# Mutations in a minibinder against a phage tail terminator-like protein

The binder covered a patch of strands and adjoining loops on a phage tail terminator-like protein from Azospirillum, a surface mixing small, aromatic and charged residues.

Target sequence: MSYASARAAVEDRLQANWTATPIAWENVDFDPQAPGGSFPAGGPFIAFTVLWGHEWQRSFGADVNLYRNTGVLQLHVRTARGVGTSQAHTLADSLAALFRGQQFSGFTFWSAYPEPGEEEKEAGWYRVTVNVPFKLDEFY

Starting binder, 85 residues: SKELKRELKQAMYLFLAALQAPEDLSPDEVPEFIREFKEHNLSDNPEVMELFDQFIDELFEAGKFDPDNPDEMMKDFDEFLKKID

Here is the predicted structure of the unmutated complex.
């Protein structure tokens, strides 16, 4: 399993298709008050997390075999605290649509399961998370 | 607790992913499948594993365990979470 290439496939899809907000890439400096481009200071932004499950060997060949990994793509939307919830849920719906039911780069994504929004009191954000279960098939 | 509920939710989403990955999971394969899932994903958190077991047992006793209908199992799971506290 190449976790690096799997993460890159999700990143590439977001980079190619998501223009509504800045993206806070994992382990990359990101300041919501100075997001870059034409985005407003303190405006909404997104991030993602991958929860990895278990790997199954799905074929038993001599040299190359099919391996299946399962996991959950967690899509996080953050909007300013205190301005209601509509923007966060609208962005979450749009973000989930990039992955719900899609197949690419060996991924198969299934239904999207939104969580109720929560306030992050320390940072001043309202967060909505959408969970998208997946499988990832690779030969190696 | 809130943290416990969050961890149990993550376990459930991982379980949904695991359930949908086999192309053909027969009913007689389900007990071993669940045991393997718990071993790989929940062994480090016995409180979450206990609650997960309780929820799965309730689904089986009610005849509601259905891998082809994950959305209904998630509705039942949401109701289960309300009972924890």
């Amino acid at each position: 399993m190449s976790y690096a290439s799997a993460r890159a496939a999700v990143e590439d899809r977001l980079q190619a298709n998501w223009t509504a907000t800045p993206i806070a890439w994992e382990n990359v400096d990101f300041d919501p008050q100075a997001p870059g481009g034409s985005f407003p200071a303190g405006g909404p932004f997104i991030a993602f997390t991958v929860l990895w499950g278990h790997e199954w060997q799905r074929s038993f060949g001599a040299d190359v075999n099919l391996y299946r990994n399962t996991g959950v793509l967690q899509l996080h939307v953050r909007t300013a605290r205190g301005v209601g919830t509509s923007q966060a849920h609208t962005l979450a719906d749009s973000l989930a649509a990039l992955f719900r039911g899609q197949q690419f780069s060996g991924f198969t994504f299934w239904s999207a399961y939104p969580e109720p929004g929560e306030e992050e009191k320390e940072a001043g954000w309202y967060r909505v998370t959408v969970n998208v279960p997946f499988k990832l098939d690779e030969f190696y | 607790s809130k943290e416990l509920k969050r961890e149990l939710k993550q376990a459930m989403y991982l379980f949904l992913a695991a359930l949908q990955a086999p192309e053909d999971l027969s009913p007689d394969e389900v007990p071993e499948f669940i045991r393997e899932f718990k071993e790989h994903n929940l062994s480090d958190n016995p409180e979450v594993m206990e609650l997960f077991d309780q929820f799965i047992d309730e689904l089986f006793e009610a005849g509601k365990f259905d891998p082809d209908n994950p959305d209904e199992m998630m509705k039942d799971f949401d109701e289960f979470l309300k009972k924890i506290d």

Binder helix 1 lay across target Leu51, Val72, Tyr113 and Pro133, with further contacts from helices 2 and 4. All structures and binding effects described here were computed, and none was measured. Each variant was built on the incumbent, the best design so far, and compared with it.

## Helix 1 and its neighbours

The helix 1 mutation Leu14 to Tyr weakened predicted binding. Leucine had rested on target Leu51, Gly71 and Val72. Tyrosine kept these contacts, reached Gly53 and hydrogen-bonded to the Trp52 backbone, so the contacts did not explain the loss.

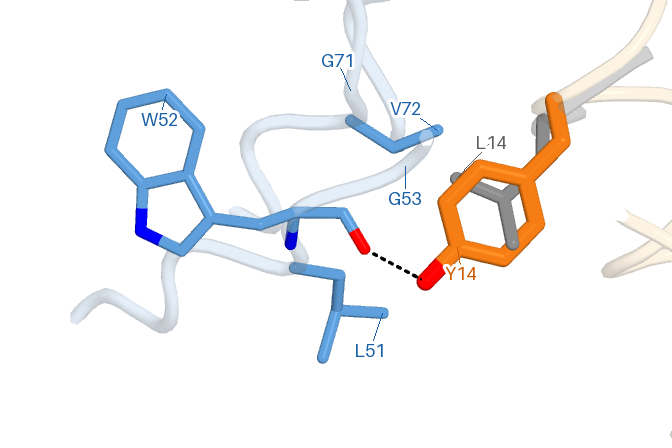
Binder Leu14 to Tyr beside target Leu51, Trp52 and Val72, with the old side chain gray, the new one orange and target residues blue. These views use one predicted model apiece and draw its polar contacts as dashes; some don't hold up in repeat predictions, and the text doesn't count them.

Following Gln20 to Phe, the binder was predicted to bind more weakly. Both side chains lay against target Trp110, and a rigid ring may have fitted there less comfortably than flexible glutamine.

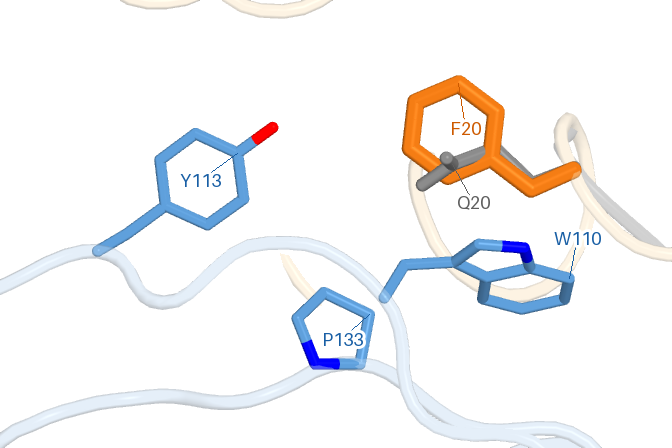
Binder Gln20 to Phe beside target Trp110, Tyr113 and Pro133.

The variant combining Leu16 to Tyr with Glu36 to His was a weaker binder in the model. Tyr16 kept the contact with target Tyr113 and added Trp110 and Pro133, while position 36 in helix 2 went from grazing target Trp56 to meeting His54. Binder Ala17 lost target Pro133, possibly through crowding by the tyrosine.

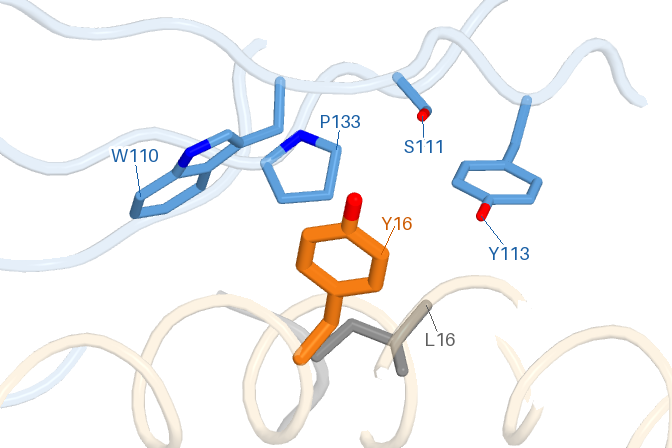
Binder Leu16 to Tyr beside target Trp110, Tyr113 and Pro133.

As a result of Pro22 to Ala, predicted affinity rose, and this variant became the incumbent. Neither residue made lasting target contact, but binder Glu23 gained a salt bridge to target Lys135. Binder Asn41 and Asp71 also gained hydrogen bonds to the target's His54 backbone and Ser111, respectively. Removing proline may have let the end of helix 1 settle better.

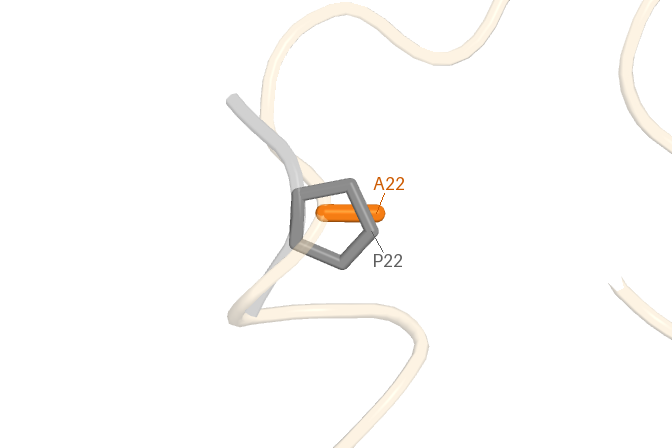
Binder Pro22 to Ala, with no target residue near enough to draw.

## The central face of helix 1 and the helix 4 edge

Together, Ala17 to Leu, Ala18 to Val and Pro70 to Ser greatly weakened predicted binding. Ala17 had sat against target Pro133, while Ala18 and Pro70 had only brushed target Thr70 and Tyr113, respectively. The variant could not be placed reliably, so crowding at the alanine sites was only a possible explanation.

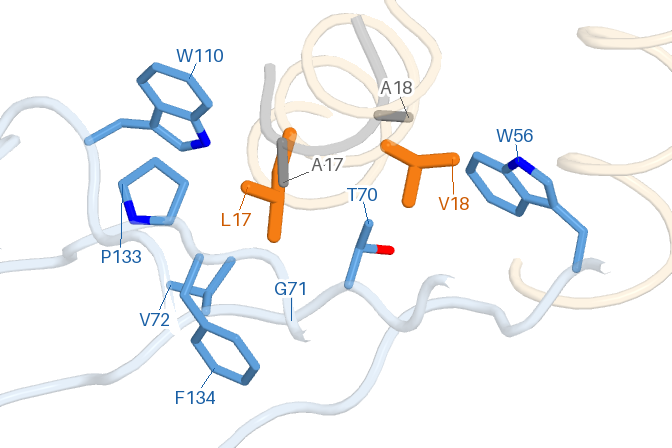
Binder Ala17 to Leu and Ala18 to Val near target Thr70, Gly71 and Pro133.

Following Leu16 to Phe and Asp71 to Ser, modelled binding was much weaker. Phenylalanine scarcely reached target Tyr113, where leucine had packed, and the shorter serine lost aspartate's hydrogen bonds to target Ser111 and Tyr113. Either change could have loosened the hold on this loop.

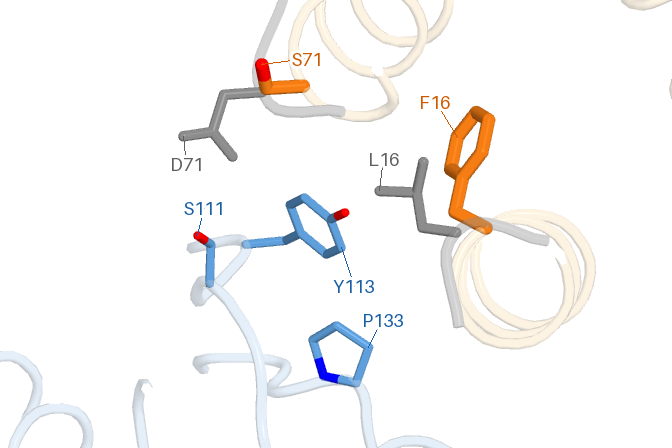
Binder Asp71 to Ser and Leu16 to Phe beside target Ser111, Tyr113 and Pro133.

The variant carrying Tyr13 to Val, Leu16 to Met and Gln20 to Leu was predicted to be a far weaker binder. Val13 still packed around target Val72 but could not keep tyrosine's hydrogen bond to Glu115. Met16 left target Tyr113, whereas Leu20 stayed on target Trp110 and added Lys135.

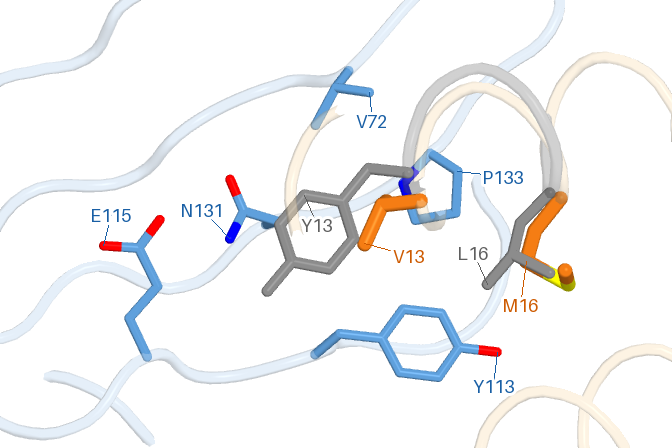
Binder Tyr13 to Val and Leu16 to Met beside target Val72, Tyr113 and Glu115.

As a result of Leu14 to Ile and Ala21 to Thr, computed affinity fell sharply. Leu14 had covered the target strands, and the Ala21 backbone had hydrogen-bonded to target Arg68. No dependable complex emerged for the variant. Both new side chains branch next to the backbone, which may have suited a closely packed helix poorly.

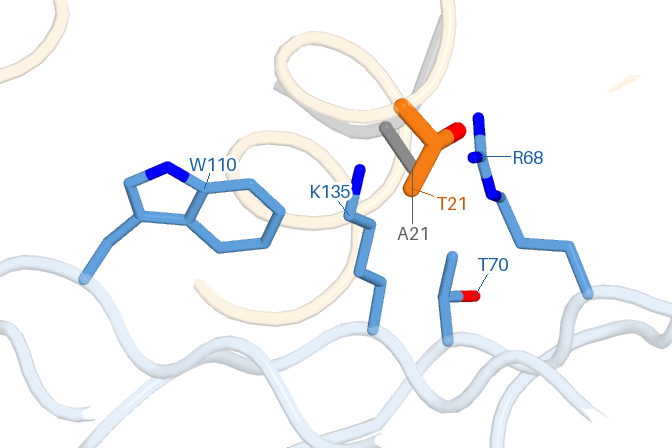
Binder Ala21 to Thr near target Arg68, Thr70 and Trp110.

The paired mutations Tyr13 to Leu and Ala21 to Leu greatly weakened predicted binding. Leu13 retained packing but lacked the hydrogen bond to target Glu115, and binder Leu16 lost target Tyr113. Leu21 pressed against target Arg68 and Thr70, with its backbone hydrogen bond switching from Arg68 to Arg58.

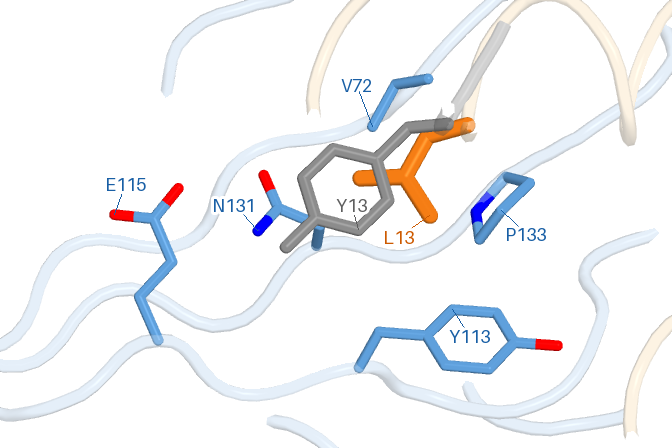
Binder Tyr13 to Leu beside target Val72, Glu115 and Asn131.

## Along the length of helix 1

Following Gln10 to Asn and Ala21 to Gly, the binder was predicted to bind more strongly, and both mutations were carried forward. Asn10 stayed on target Leu51 and added a hydrogen bond to Gln74, while Gly21 preserved the backbone bond to target Arg68. Binder Arg6 formed a salt bridge with target Glu115, although it also approached the like-charged Arg127. The new polar pairings may have outweighed losses elsewhere, including the Asn41 bond to target His54, but neither mutation was tested alone.

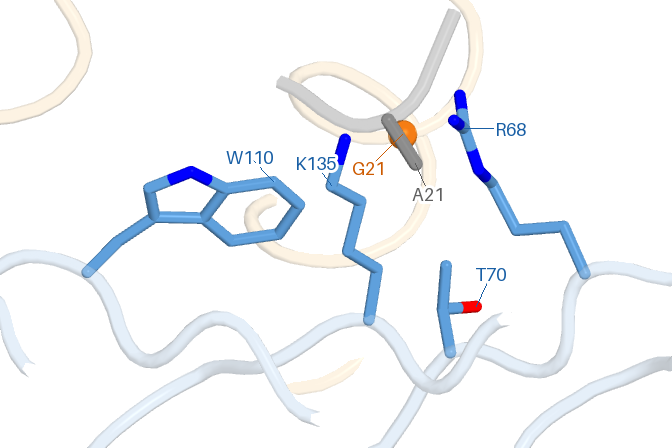
Binder Ala21 to Gly near target Arg68, Thr70 and Trp110.

The variant with Lys9 to Asn, Leu14 to Ile and Ala18 to Leu was a much weaker binder in the model. Lys9 and Ala18 had only skimmed target Glu115 and Thr70, respectively, whereas Leu14 had packed on the strands. As with the earlier isoleucine variant, placement was uncertain, leaving the cause unresolved.

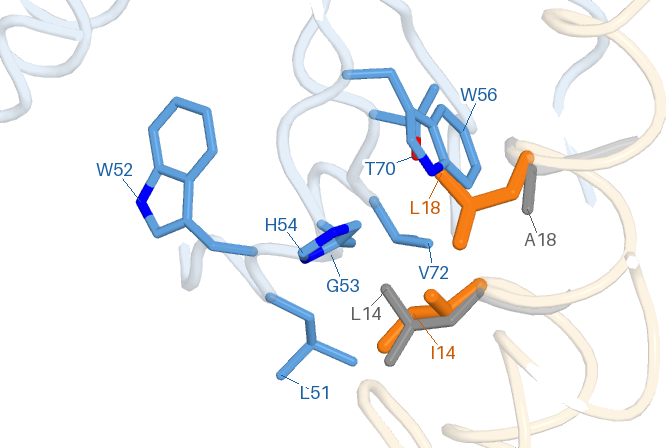
Binder Leu14 to Ile and Ala18 to Leu, overlaid on the earlier design's pose, near target Leu51, His54, Thr70 and Val72.

As a result of Asn10 to Val, Gly21 to Glu and Asp71 to Tyr, much predicted affinity was lost. Val10 gave up the hydrogen bond to target Gln74, Glu21 exchanged target Arg68 for Trp110 and Lys135, and Tyr71 hydrogen-bonded to the target's Ala112 backbone instead of Tyr113. The binder shifted, and its Arg6 and Tyr13 lost their polar links to target Glu115. The new contacts apparently did not compensate.

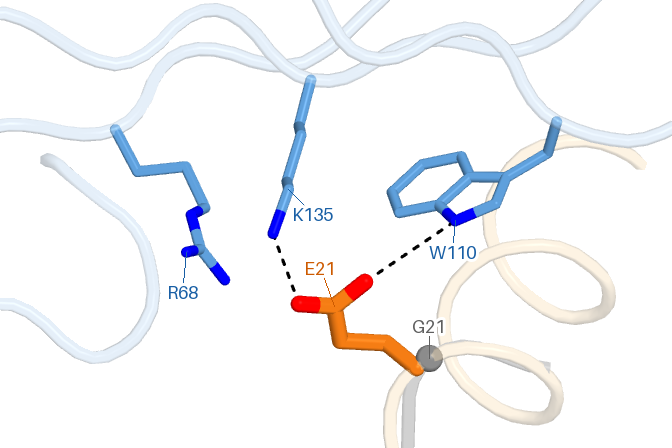
Binder Gly21 to Glu, with the old binder overlaid on the new pose, near target Arg68, Trp110 and Lys135.

The helix 1 mutations Leu16 to Trp, Ala18 to Leu and Ala22 to Glu severely weakened modelled binding. Trp16 added target Pro133, and Leu18 settled against target His54 and Thr70. However, binder positions 21 and 22 lost the backbone hydrogen bonds that the incumbent made to target Arg68 and Arg58, suggesting that added bulk had displaced the helix end.

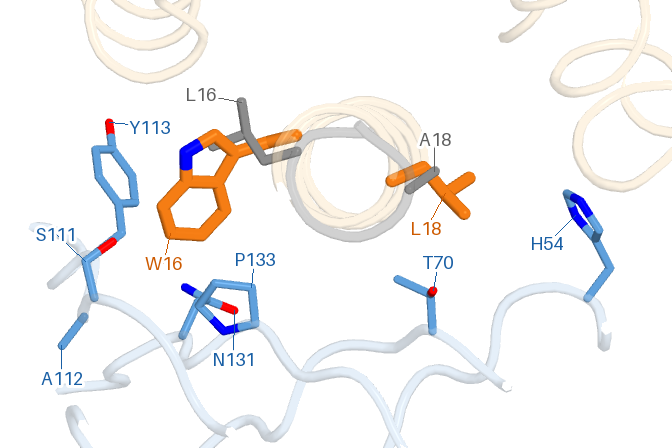
Binder Leu16 to Trp and Ala18 to Leu beside target His54, Thr70, Tyr113 and Pro133.

Following Lys5 to Leu, Met12 to Phe and Leu81 to Val, predicted binding was stronger, and the variant became the incumbent. None of these positions in helices 1 and 4 steadily touched the target before or after. Binder Asp71 regained its bond to target Ser111, while Ala22 lost its bond to target Arg58. The contacts offered no clear explanation, though packing within the binder may have changed.

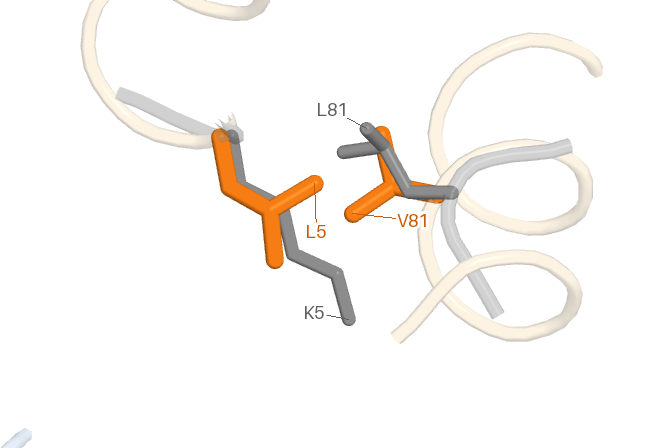
Binder Lys5 to Leu and Leu81 to Val, with no target residue near enough to draw.

The variant pairing Tyr13 to Phe with Leu14 to Val was predicted to be a weaker binder. Without the hydroxyl, Phe13 lost the hydrogen bond to target Glu115, and it also left Val72. The shorter Val14 reached only target Leu51. Binder Leu16 and Asp71 both lost their contacts with the target's Tyr113 loop.

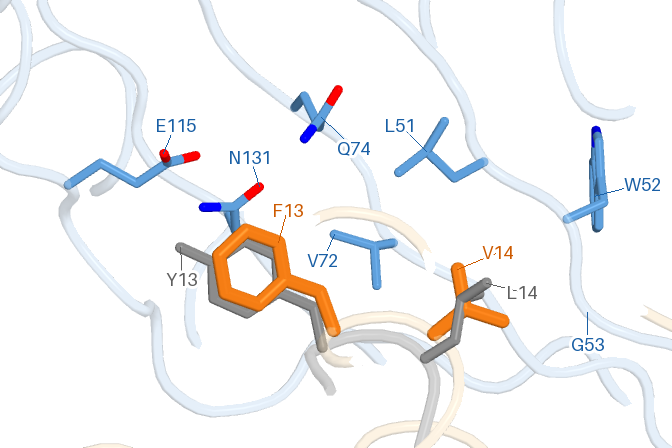
Binder Tyr13 to Phe and Leu14 to Val beside target Leu51, Val72 and Glu115.

With Gln20 to Leu, computed affinity was essentially neither gained nor lost, and the incumbent was retained. Leucine lay against target Trp110 as glutamine had, suggesting that the amide was dispensable. The earlier loss involving Leu20 therefore more likely arose from the accompanying mutations at positions 13 and 16.

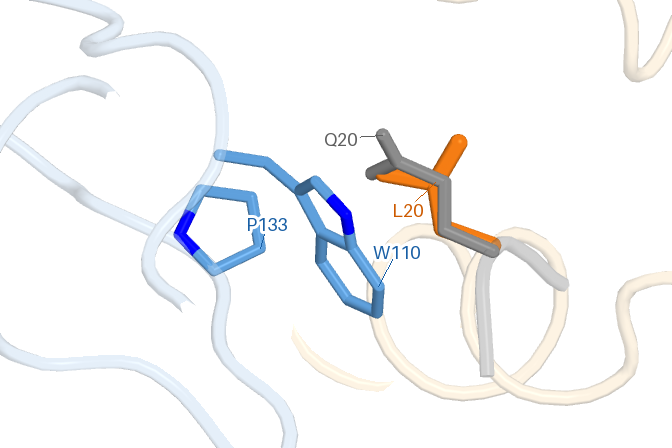
Binder Gln20 to Leu beside target Trp110 and Pro133.

## The interface as a whole

The best design carried Lys5 to Leu, Gln10 to Asn, Met12 to Phe, Ala21 to Gly, Pro22 to Ala and Leu81 to Val. Its interface was modelled with confidence, and its predicted binding far exceeded that of the starting design.

Final binder sequence: SKELLRELKNAFYLFLAALQGAEDLSPDEVPEFIREFKEHNLSDNPEVMELFDQFIDELFEAGKFDPDNPDEMMKDFDEFVKKID

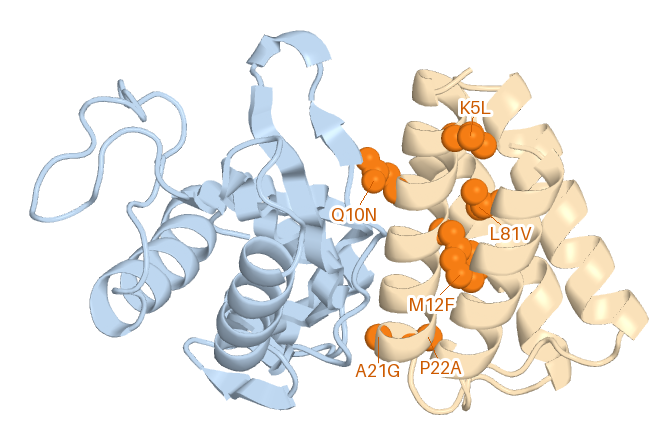
The final complex, with the target pale blue, the binder pale orange and side chains differing from the start as orange spheres.

The predictions favored a helix 1 face with leucine at position 14 over target Leu51, Gly71 and Val72, tyrosine at 13 bonding to target Glu115, and leucine at 16 against target Tyr113. Small residues were favored at 17, 18 and 21, and alanine over proline at 22. Position 20 accepted glutamine or leucine against target Trp110. Around this core, the favored polar pairs joined binder Arg6 to target Glu115, Asn10 to Gln74, Glu23 to Arg68 and Lys135, and Asp71 to Ser111 and Tyr113.

The predictions disfavored aromatic rings at binder positions 14, 16 and 20, branching next to the backbone at 14, bulk at 17, 18 and 21, and replacement of Tyr13 or Asp71. Most of these preferences came from combined mutations and remained tentative for any single position. Overall, the models favored a close-lying helix with its polar links intact over larger side chains that simply touched more of the target.